Side-chain replacements in an antibody Fv against a phage tail tube assembly chaperone

The starting design was an antibody Fv modelled across the helices and an acidic loop of a phage tail tube assembly chaperone from Pediococcus pentosaceus. All structures and binding outcomes here were computed, not measured.

Target: MAVKINAKILGINKPIEVKESNRNLKLAMKLQIKFAENSEIDSDDAMESITGLLEIEEATTEFISTVLRLNEKQQEELEDLDQEETGDLLQEVLSKLLHLDEAEDEDNGEPVKK

Starting design: VH: EVQLQESGPGLVKPSETLSLTCTVSGFSIDSGSNSWVRQPPGKGLEWLGVMLRSGKVYYNSVFKSRLTISKDNSKNQVSLKLSSVTAADTAVYYCARQSIFILVIGYWGQGTLVTVSS VL: DIVLTQSPDSLAVSLGERATINCRASESLFKHYLYLLHWFQQKPGQPPKLLIYRVSIRASGIPDRFSGSGSRTDFTLTISSLQAEDVAVYYCHQNKNGVYTFGGGTKVEIK

Predicted complex (target, then binder):
């Protein structure tokens, strides 16, 4: 199975097909764990806050580059994005790969109750 | 399957301590964060506090002086204590849990009504 | 604590018409590349249900008539064609730091 990722913000006009491989799913899950861990950082500790921001920045750009198989030029485009643009692209990749936006499914009937 | 079940007395006398327990099944309480949220009858949602995965607790500043959130790992439970209650503390109390996949509250208990009355 | 101000407090909309709910935050909700603003739906007698998270992502099973938008401090929930089952109270919610908050709620009714 593969998902189609909109990466026009990187100058890539056609959607990128990303395989739902065990590798890609593990990368997505590892990034989600880093976000969860960093949500607990106390903003009063400047060194801890900076370390957390760097960890998130490095993990995010590495995740996007790896999953989208970006070449060197496209990686430079990624590095030139501002934080909001990077966040938009990140959400596109994560939501598609982890199927977090199931409302895009053709049959959007009643939710399954658990 | 993740389930959250609130339990505790439905009636509490003024000036006493309201004490509730949320029993979590389907995962360890240490694998995610648990919030307490309440809703007075006919009113909106009020977030009370959260216990994070690390065990650190944050409280709504309005209630901070009266709130204690604690855990019991052996029973997989998170507990809420609200001291010195008044009629204004009458509400439905919810246990809620953040989903690791979306990093926002994704699981709610059914809620339990606590009435503060003489 | 971050204050979320919803408007309007209540909204009456004809079936099939558009409903728009606004949420304004007392500070930017941006953290770690993401805006941490979410929407919950609560129907009478039920616990709240996640509707949209991180501004614009629909939760599992949420119809595409629900959409969210916004940035920084100003966010909007839109129901493009109101259905009878959409009668509920809608809350915005932020979890940017350890102290989370809800907006005051917006009651949506059929006109």
């Amino acid at each position: 199975m593969a998902v189609k990722i909109n990466a026009k913000i990187l100058g890539i006009n056609k959607p990128i097909e990303v395989k739902e491989s065990n590798r890609n799913l593990k990368l997505a899950m590892k990034l989600q764990i880093k976000f969860a861990e960093n949500s607990e950082i106390d903003s009063d500790d400047a060194m801890e806050s900076i370390t957390g921001l760097l960890e998130i920045e490095e993990a995010t750009t590495e995740f996007i580059s790896t999953v989208l198989r970006l070449n060197e030029k496209q990686q430079e485009e990624l590095e030139d994005l501002d934080q909001e643009e990077t966040g938009d692209l990140l959400q596109e990749v994560l939501s598609k790969l982890l199927h977090l936006d199931e409302a895009e499914d053709e049959d959007n009937g009643e939710p399954v109750k658990k | 399957e993740v389930q959250l079940q609130e339990s505790g007395p439905g009636l509490v006398k003024p000036s006493e301590t309201l004490s509730l327990t949320c029993t979590v099944s389907g995962f360890s309480i240490d694998s995610g964060s648990n919030s307490w949220v309440r809703q007075p009858p006919g009113k909106g949602l009020e977030w009370l506090g959260v216990m994070l995965r690390s065990g650190k607790v944050y409280y709504n500043s309005v209630f901070k002086s009266r709130l204690t959130i604690s855990k019991d790992n052996s029973k997989n439970q998170v507990s809420l204590k609200l001291s010195s209650v008044t009629a204004a503390d009458t509400a439905v109390y919810y246990c809620a849990r953040q989903s690791i996949f979306i990093l926002v509250i994704g699981y709610w208990g059914q809620g339990t009504l606590v009435t503060v009355s003489s | 604590d971050i204050v979320l101000t919803q408007s309007p407090d209540s909204l009456a909309v004809s079936l099939g018409e558009r409903a728009t709910i606004n949420c304004r935050a007392s500070e930017s909700l941006f953290k770690h590349y993401l805006y941490l603003l979410h929407w919950f739906q609560q129907k009478p007698g039920q616990p709240p249900k996640l509707l949209i998270y991180r501004v614009s992502i629909r939760a599992s099973g949420i119809p595409d008539r629900f959409s969210g938008s916004g940035s920084r401090t100003d966010f909007t929930l839109t129901i493009s064609s109101l259905q009878a089952e959409d009668v509920a109270v809608y809350y915005c919610h932020q979890n940017k730091n350890g102290v989370y908050t809800f907006g005051g709620g917006t009651k949506v009714e059929i006109k």

Numbering runs sequentially along each chain rather than by an antibody scheme, and binder residues are marked VH or VL. CDR-H2 faced the target's loop at Glu40 and Asp42, while CDR-H3 lay against its helix around Gln32, Phe35 and Ala36. CDR-L1 covered target Ile56, Gln83 and their helical neighbours, and CDR-L2 reached target Gln91 and Asp101. Each mutant was compared with its parent, the best design up to that point.

For VL Tyr33 to Ser with VL Arg58 to Asn, the predicted result was much poorer binding. The mutant could not be placed reliably. Tyr33 had rested against target Ile56, Glu57, Thr60, Gln83 and Thr86, whereas Arg58 had only grazed the target, so losing the ring was the likelier cause.

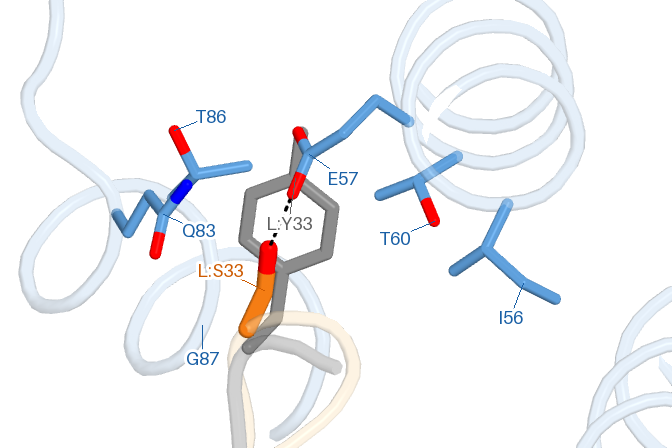
VL Tyr33 to Ser near target Ile56, Thr60 and Gln83, with the old side chain gray, the new one orange and target residues blue. In every panel, a dashed line is a polar contact in that particular model; the discussion ignores those that don't recur across predictions.

The model suggested that VH Arg53 to Met with VH Phe101 to Ile left recognition about unchanged. Both positions kept their backbone hydrogen bonds, to target Glu40 and Gln32 respectively, which may explain the tolerance. Contact was gained with target Ala36 but lost with Met29 and Leu100.

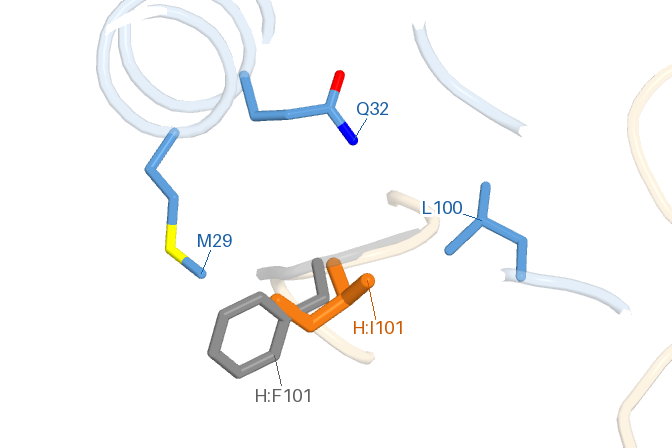
VH Phe101 to Ile near target Met29, Gln32 and Leu100.

For VL Tyr33 to Phe, the computed verdict was steady binding. Phenylalanine lay against the same target residues as tyrosine, implying that the hydroxyl contributed little.

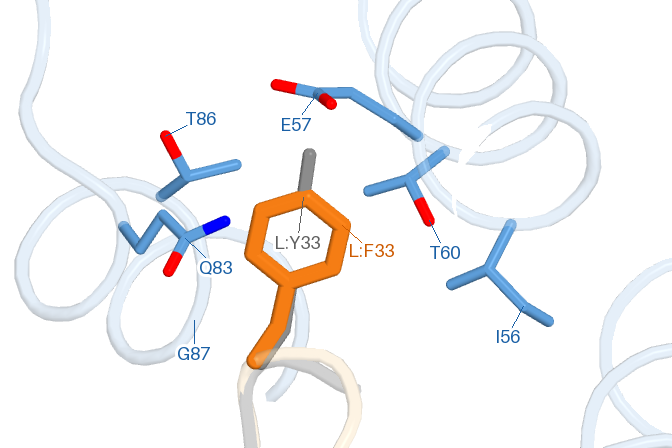
VL Tyr33 to Phe near target Ile56, Glu57 and Thr86.

With VL Tyr33 to Leu and VL Tyr53 to Arg, the predicted outlook was negative. No dependable binding arrangement emerged. Leucine may be a poor substitute for a broad, flat ring, but framework residue Tyr53, which had touched target Leu100 and hydrogen-bonded to its backbone, changed too.

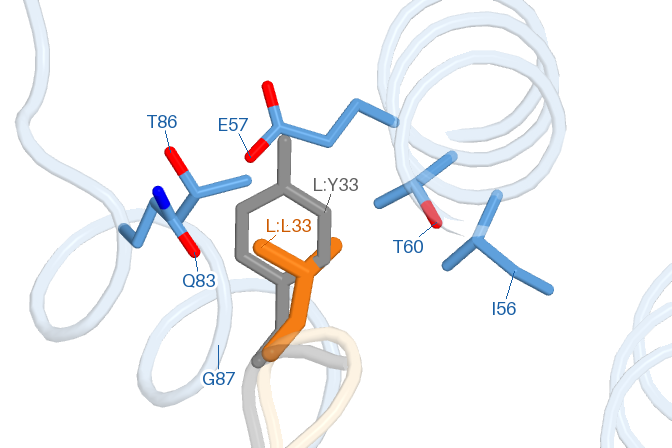
VL Tyr33 to Leu near target Ile56, Thr60 and Thr86.

Little effect on affinity was expected from VH Ser54 to Asn with VL Ile57 to His. Asn54 lost the serine's hydrogen bonds to target Glu40, and His57 kept target Gln91 but released Asp101. The lost contacts appeared dispensable.

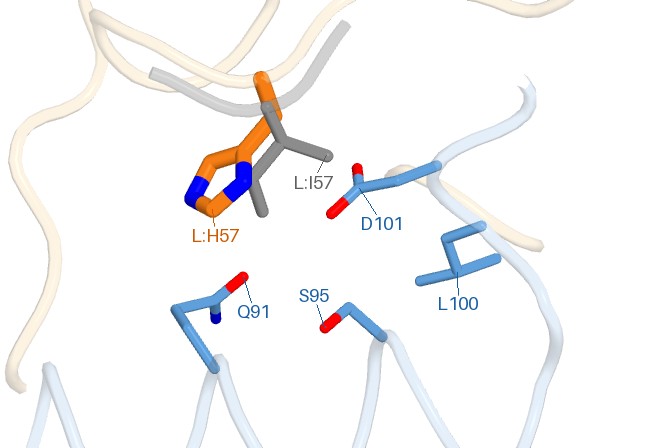
VL Ile57 to His near target Gln91 and Asp101.

When VH Arg53 to Glu and VL Ser60 to Asp were introduced, the modelled complex was about as tight as before. The new carboxylates approached target Glu40 and Glu102 respectively, which should be repulsive. The Fv shifted, however, and a new backbone hydrogen bond between VL Arg54 and target Gln91 may have compensated.

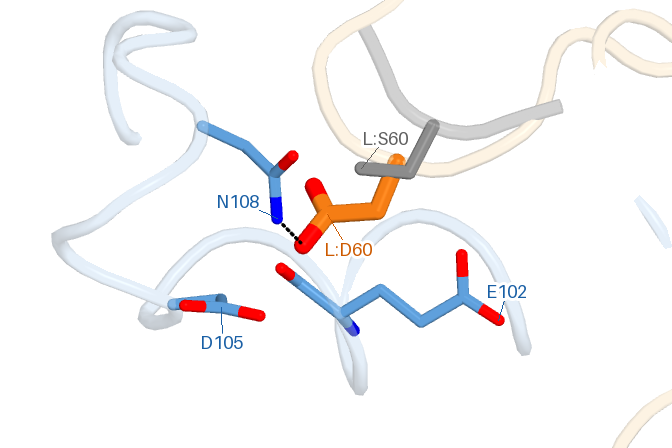
VL Ser60 to Asp near target Glu102, Asp105 and Asn108.

For VH Arg53 to Lys with VL Phe30 to Ala, the prediction was a large loss of binding. The Fv found no convincing position. Since VH position 53 had tolerated less conservative replacements, suspicion fell on removing the Phe30 ring from target Gln83 and Glu84.

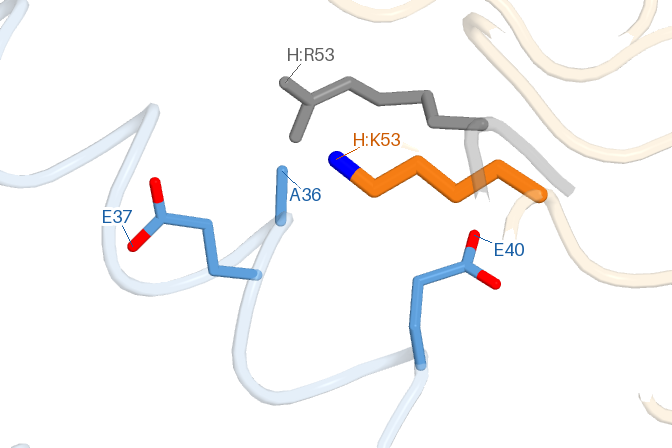
VH Arg53 to Lys near target Ala36, Glu37 and Glu40.

The model indicated that VH Leu52 to Trp enhanced recognition. Leucine had touched target Glu40, while the larger indole also reached Ile41, plausibly covering the loop more fully. Elsewhere, VH Arg53 and Ile100 engaged target Ala36 and VL Ser56 hydrogen-bonded to target Gln91, though contacts with target Asn38 and Leu100 were lost. This mutant became the parent.

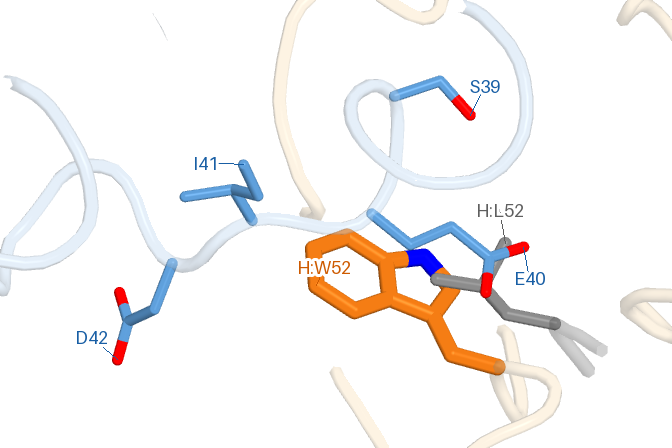
VH Leu52 to Trp near target Glu40, Ile41 and Asp42.

For VL Tyr53 to Ser, predicted binding held steady. In this parent the tyrosine merely brushed target Leu100, so the serine's lack of lasting contact apparently cost little.

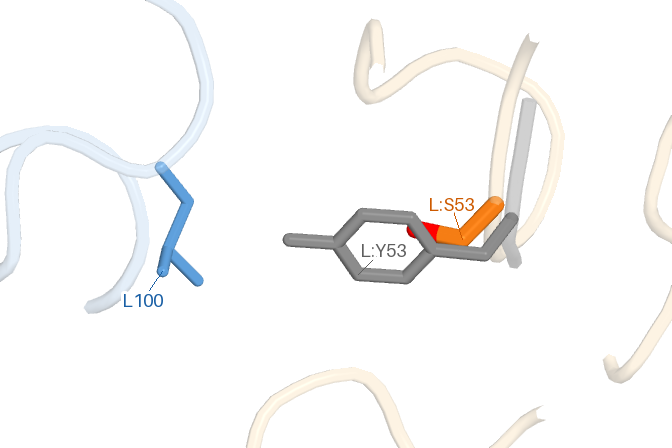
VL Tyr53 to Ser near target Leu100.

The computed outlook for VH Tyr58 to Ser with VL Phe30 to Trp was unfavorable. Trp30 kept the phenylalanine's contacts and hydrogen-bonded to target Gln83, but Ser58 lost the tyrosine's hydrogen bond to target Asp42. The Fv shifted, and CDR-H2 traded contacts, including that of VH Trp52 with target Ile41, for others nearby. Either replacement could have been responsible.

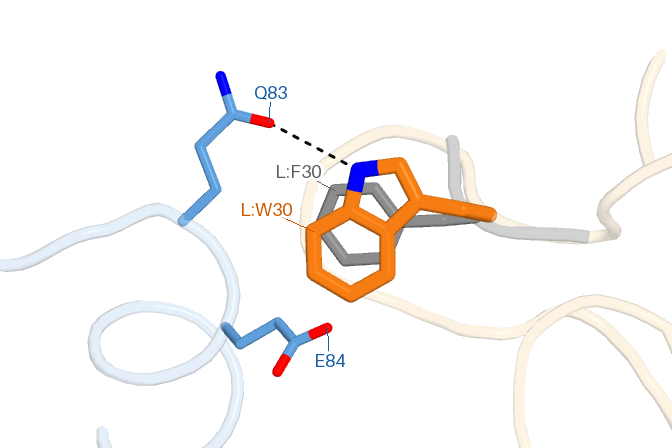
VL Phe30 to Trp near target Gln83 and Glu84.

The expected effect of VL His32 to Asn with VL Tyr35 to Arg on affinity was beneficial. Tyr35 had hydrogen-bonded to target Glu84, whereas arginine formed salt bridges with both Glu84 and Asp88, a helical turn apart. Asn32 only skimmed the surface where histidine had met target Leu53. Charge pairing seemed the likelier source of the gain, although the Fv also moved and neither replacement was tested alone. Both entered the new parent.

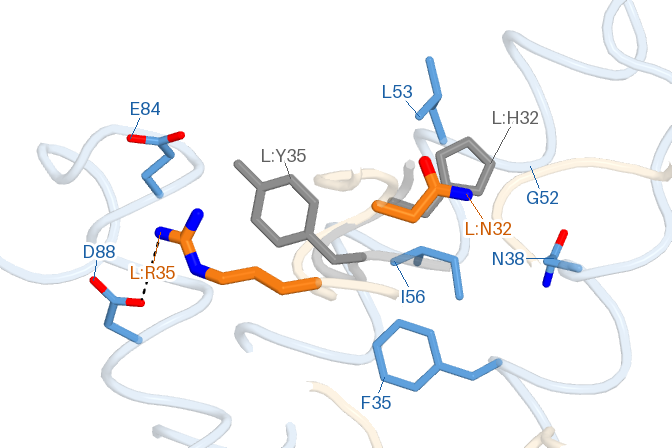
VL His32 to Asn and VL Tyr35 to Arg near target Leu53, Ile56, Glu84 and Asp88.

When VH Lys56 to Ser and VL Leu34 to His were introduced, the predicted complex was weaker. His34 still touched target Phe35, though with a more polar side chain. Ser56 could not replace the lysine's salt bridge to target Asp42, and as the Fv shifted, VL Arg35 lost target Asp88. Poorer charge pairing was a plausible cause.

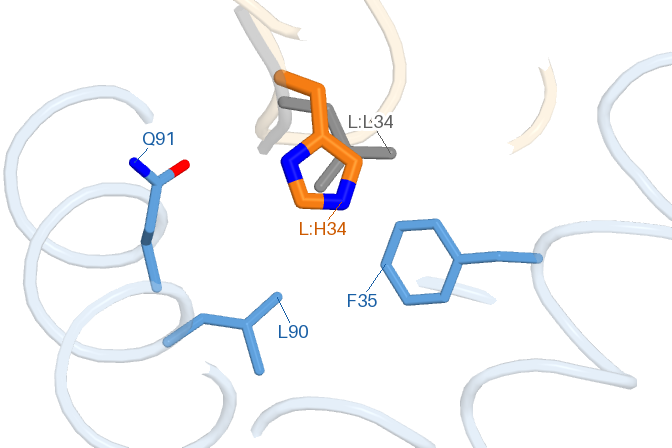
VL Leu34 to His near target Phe35, Leu90 and Gln91.

For VH Ile100 to Leu with VH Phe101 to Arg, the model's conclusion was little change in binding. Leucine, like isoleucine, only grazed target Ala36. With the Fv repositioned, Arg101 exchanged the backbone hydrogen bond to target Gln32 for contact with Met29, apparently an even trade.

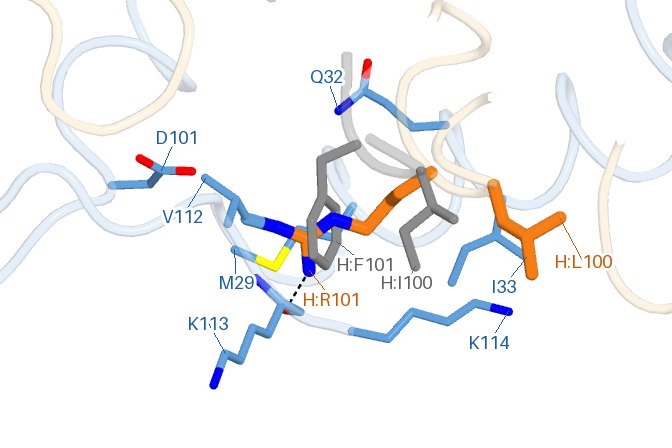
VH Ile100 to Leu and VH Phe101 to Arg near target Met29, Gln32 and Ile33.

The model suggested that VH Tyr58 to Arg scarcely affected recognition. The tyrosine had no lasting contact in this parent, and arginine formed a salt bridge with target Asp42. However, the Fv shifted and lost hydrogen bonds to target Ala36 and Gln91, perhaps cancelling the gain.

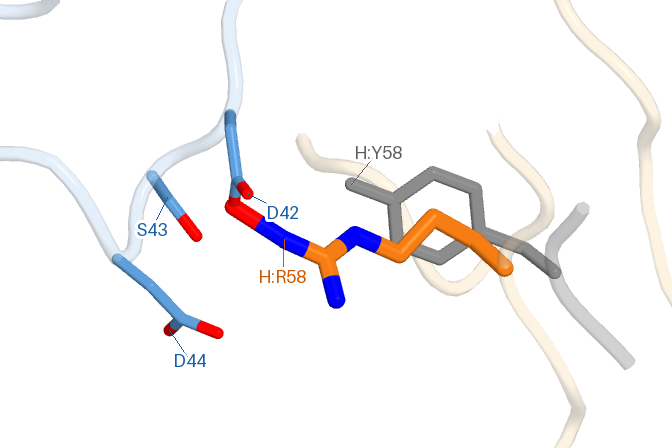
VH Tyr58 to Arg near target Asp42, Ser43 and Asp44.

For VH Arg53 to His with VL Tyr33 to Ser, the computed verdict was far worse binding. Again no reliable complex resulted. Arg53 had by now formed a salt bridge with target Glu40, so its loss may have mattered, but the outcome matched the earlier removals of the Tyr33 ring.

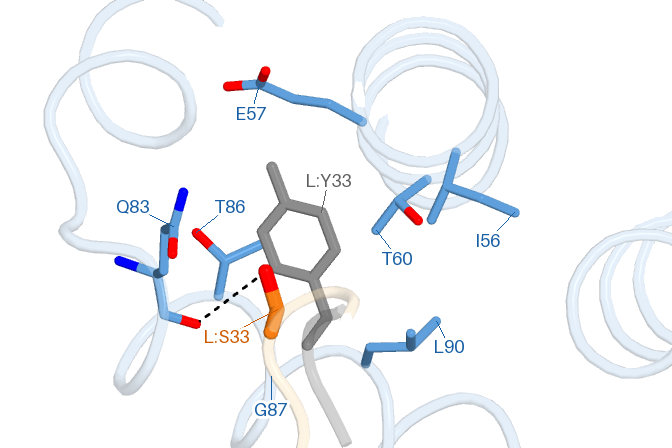
VL Tyr33 to Ser near target Ile56, Thr86 and Gly87.

With VH Tyr58 to Lys and VH Ile100 to Leu, the predicted outlook was positive. Lys58 paired with both target Asp42 and Asp44, where arginine had reached only Asp42. Leu100 now settled against target Ala36, and the shift brought VL Asn32 and Tyr33 onto target Ile56 and Thr60 respectively. The added salt bridges offered an explanation, but lysine was never tested alone. Both replacements were carried forward.

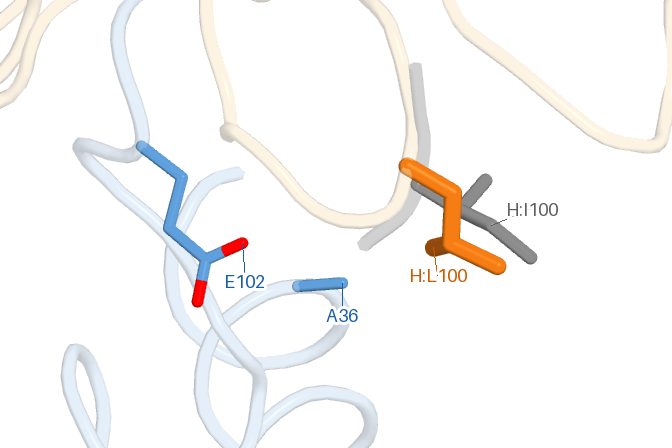
VH Ile100 to Leu near target Ala36 and Glu102.

The expected effect of VH Phe101 to Arg with VL Gly98 to Leu on affinity was strongly detrimental. Arg101 kept the backbone hydrogen bond to target Gln32 and reached target Leu98 and Leu100. VL Leu98 pressed against target Glu40 and Asp42, where glycine had made no lasting contact. The Fv shifted, separating VH Trp52, VH Leu100 and VL Arg35 from target Ile41, Ala36 and Asp88 respectively. Since Arg101 had been tolerated in another mutant, crowding by the leucine was a reasonable but unproven explanation.

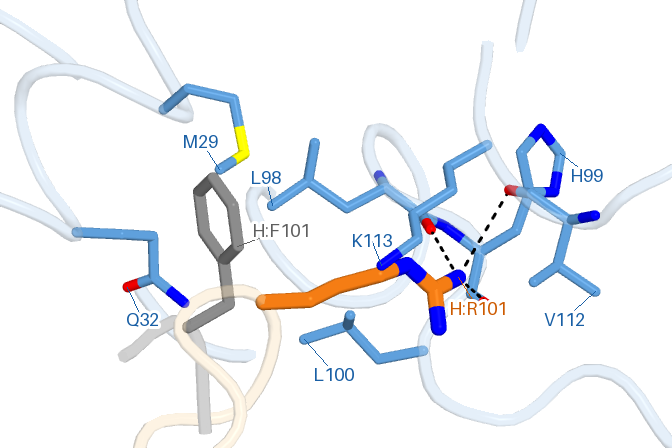
VH Phe101 to Arg near target Gln32, Leu98 and Leu100.

The best design overall therefore carried VH Trp52, Lys58 and Leu100 with VL Asn32 and Arg35. It was predicted to bind far better than the starting design, and its interface was modelled with confidence.

Final design: VH: EVQLQESGPGLVKPSETLSLTCTVSGFSIDSGSNSWVRQPPGKGLEWLGVMWRSGKVKYNSVFKSRLTISKDNSKNQVSLKLSSVTAADTAVYYCARQSLFILVIGYWGQGTLVTVSS VL: DIVLTQSPDSLAVSLGERATINCRASESLFKNYLRLLHWFQQKPGQPPKLLIYRVSIRASGIPDRFSGSGSRTDFTLTISSLQAEDVAVYYCHQNKNGVYTFGGGTKVEIK

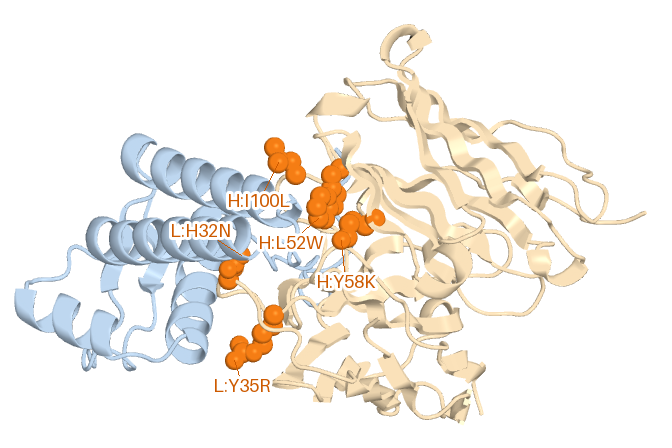
The final complex, with the target pale blue, the binder pale orange and side chains differing from the start as orange spheres.

The predictions favored aromatic cover combined with well-placed positive charge. The target surface around Ile56 and Thr86 suited tyrosine or phenylalanine at VL 33, with VL Phe30 retained against target Gln83 and Glu84. The acidic loop suited tryptophan at VH 52, the only improvement traced to a single replacement, and lysines at VH 56 and 58 facing target Asp42 and Asp44. Arginine at VL 35 matched target Glu84 and Asp88, while leucines at VH 100, VH 103 and VL 34 covered the nonpolar patch at target Phe35 and Ala36.

On evidence from paired replacements, the predictions argued against removing the rings at VL 30 or 33, shortening VH Lys56, or adding bulk at VL Gly98. An extra salt bridge did not guarantee a predicted gain, so new charges are best judged together with the contacts they displace.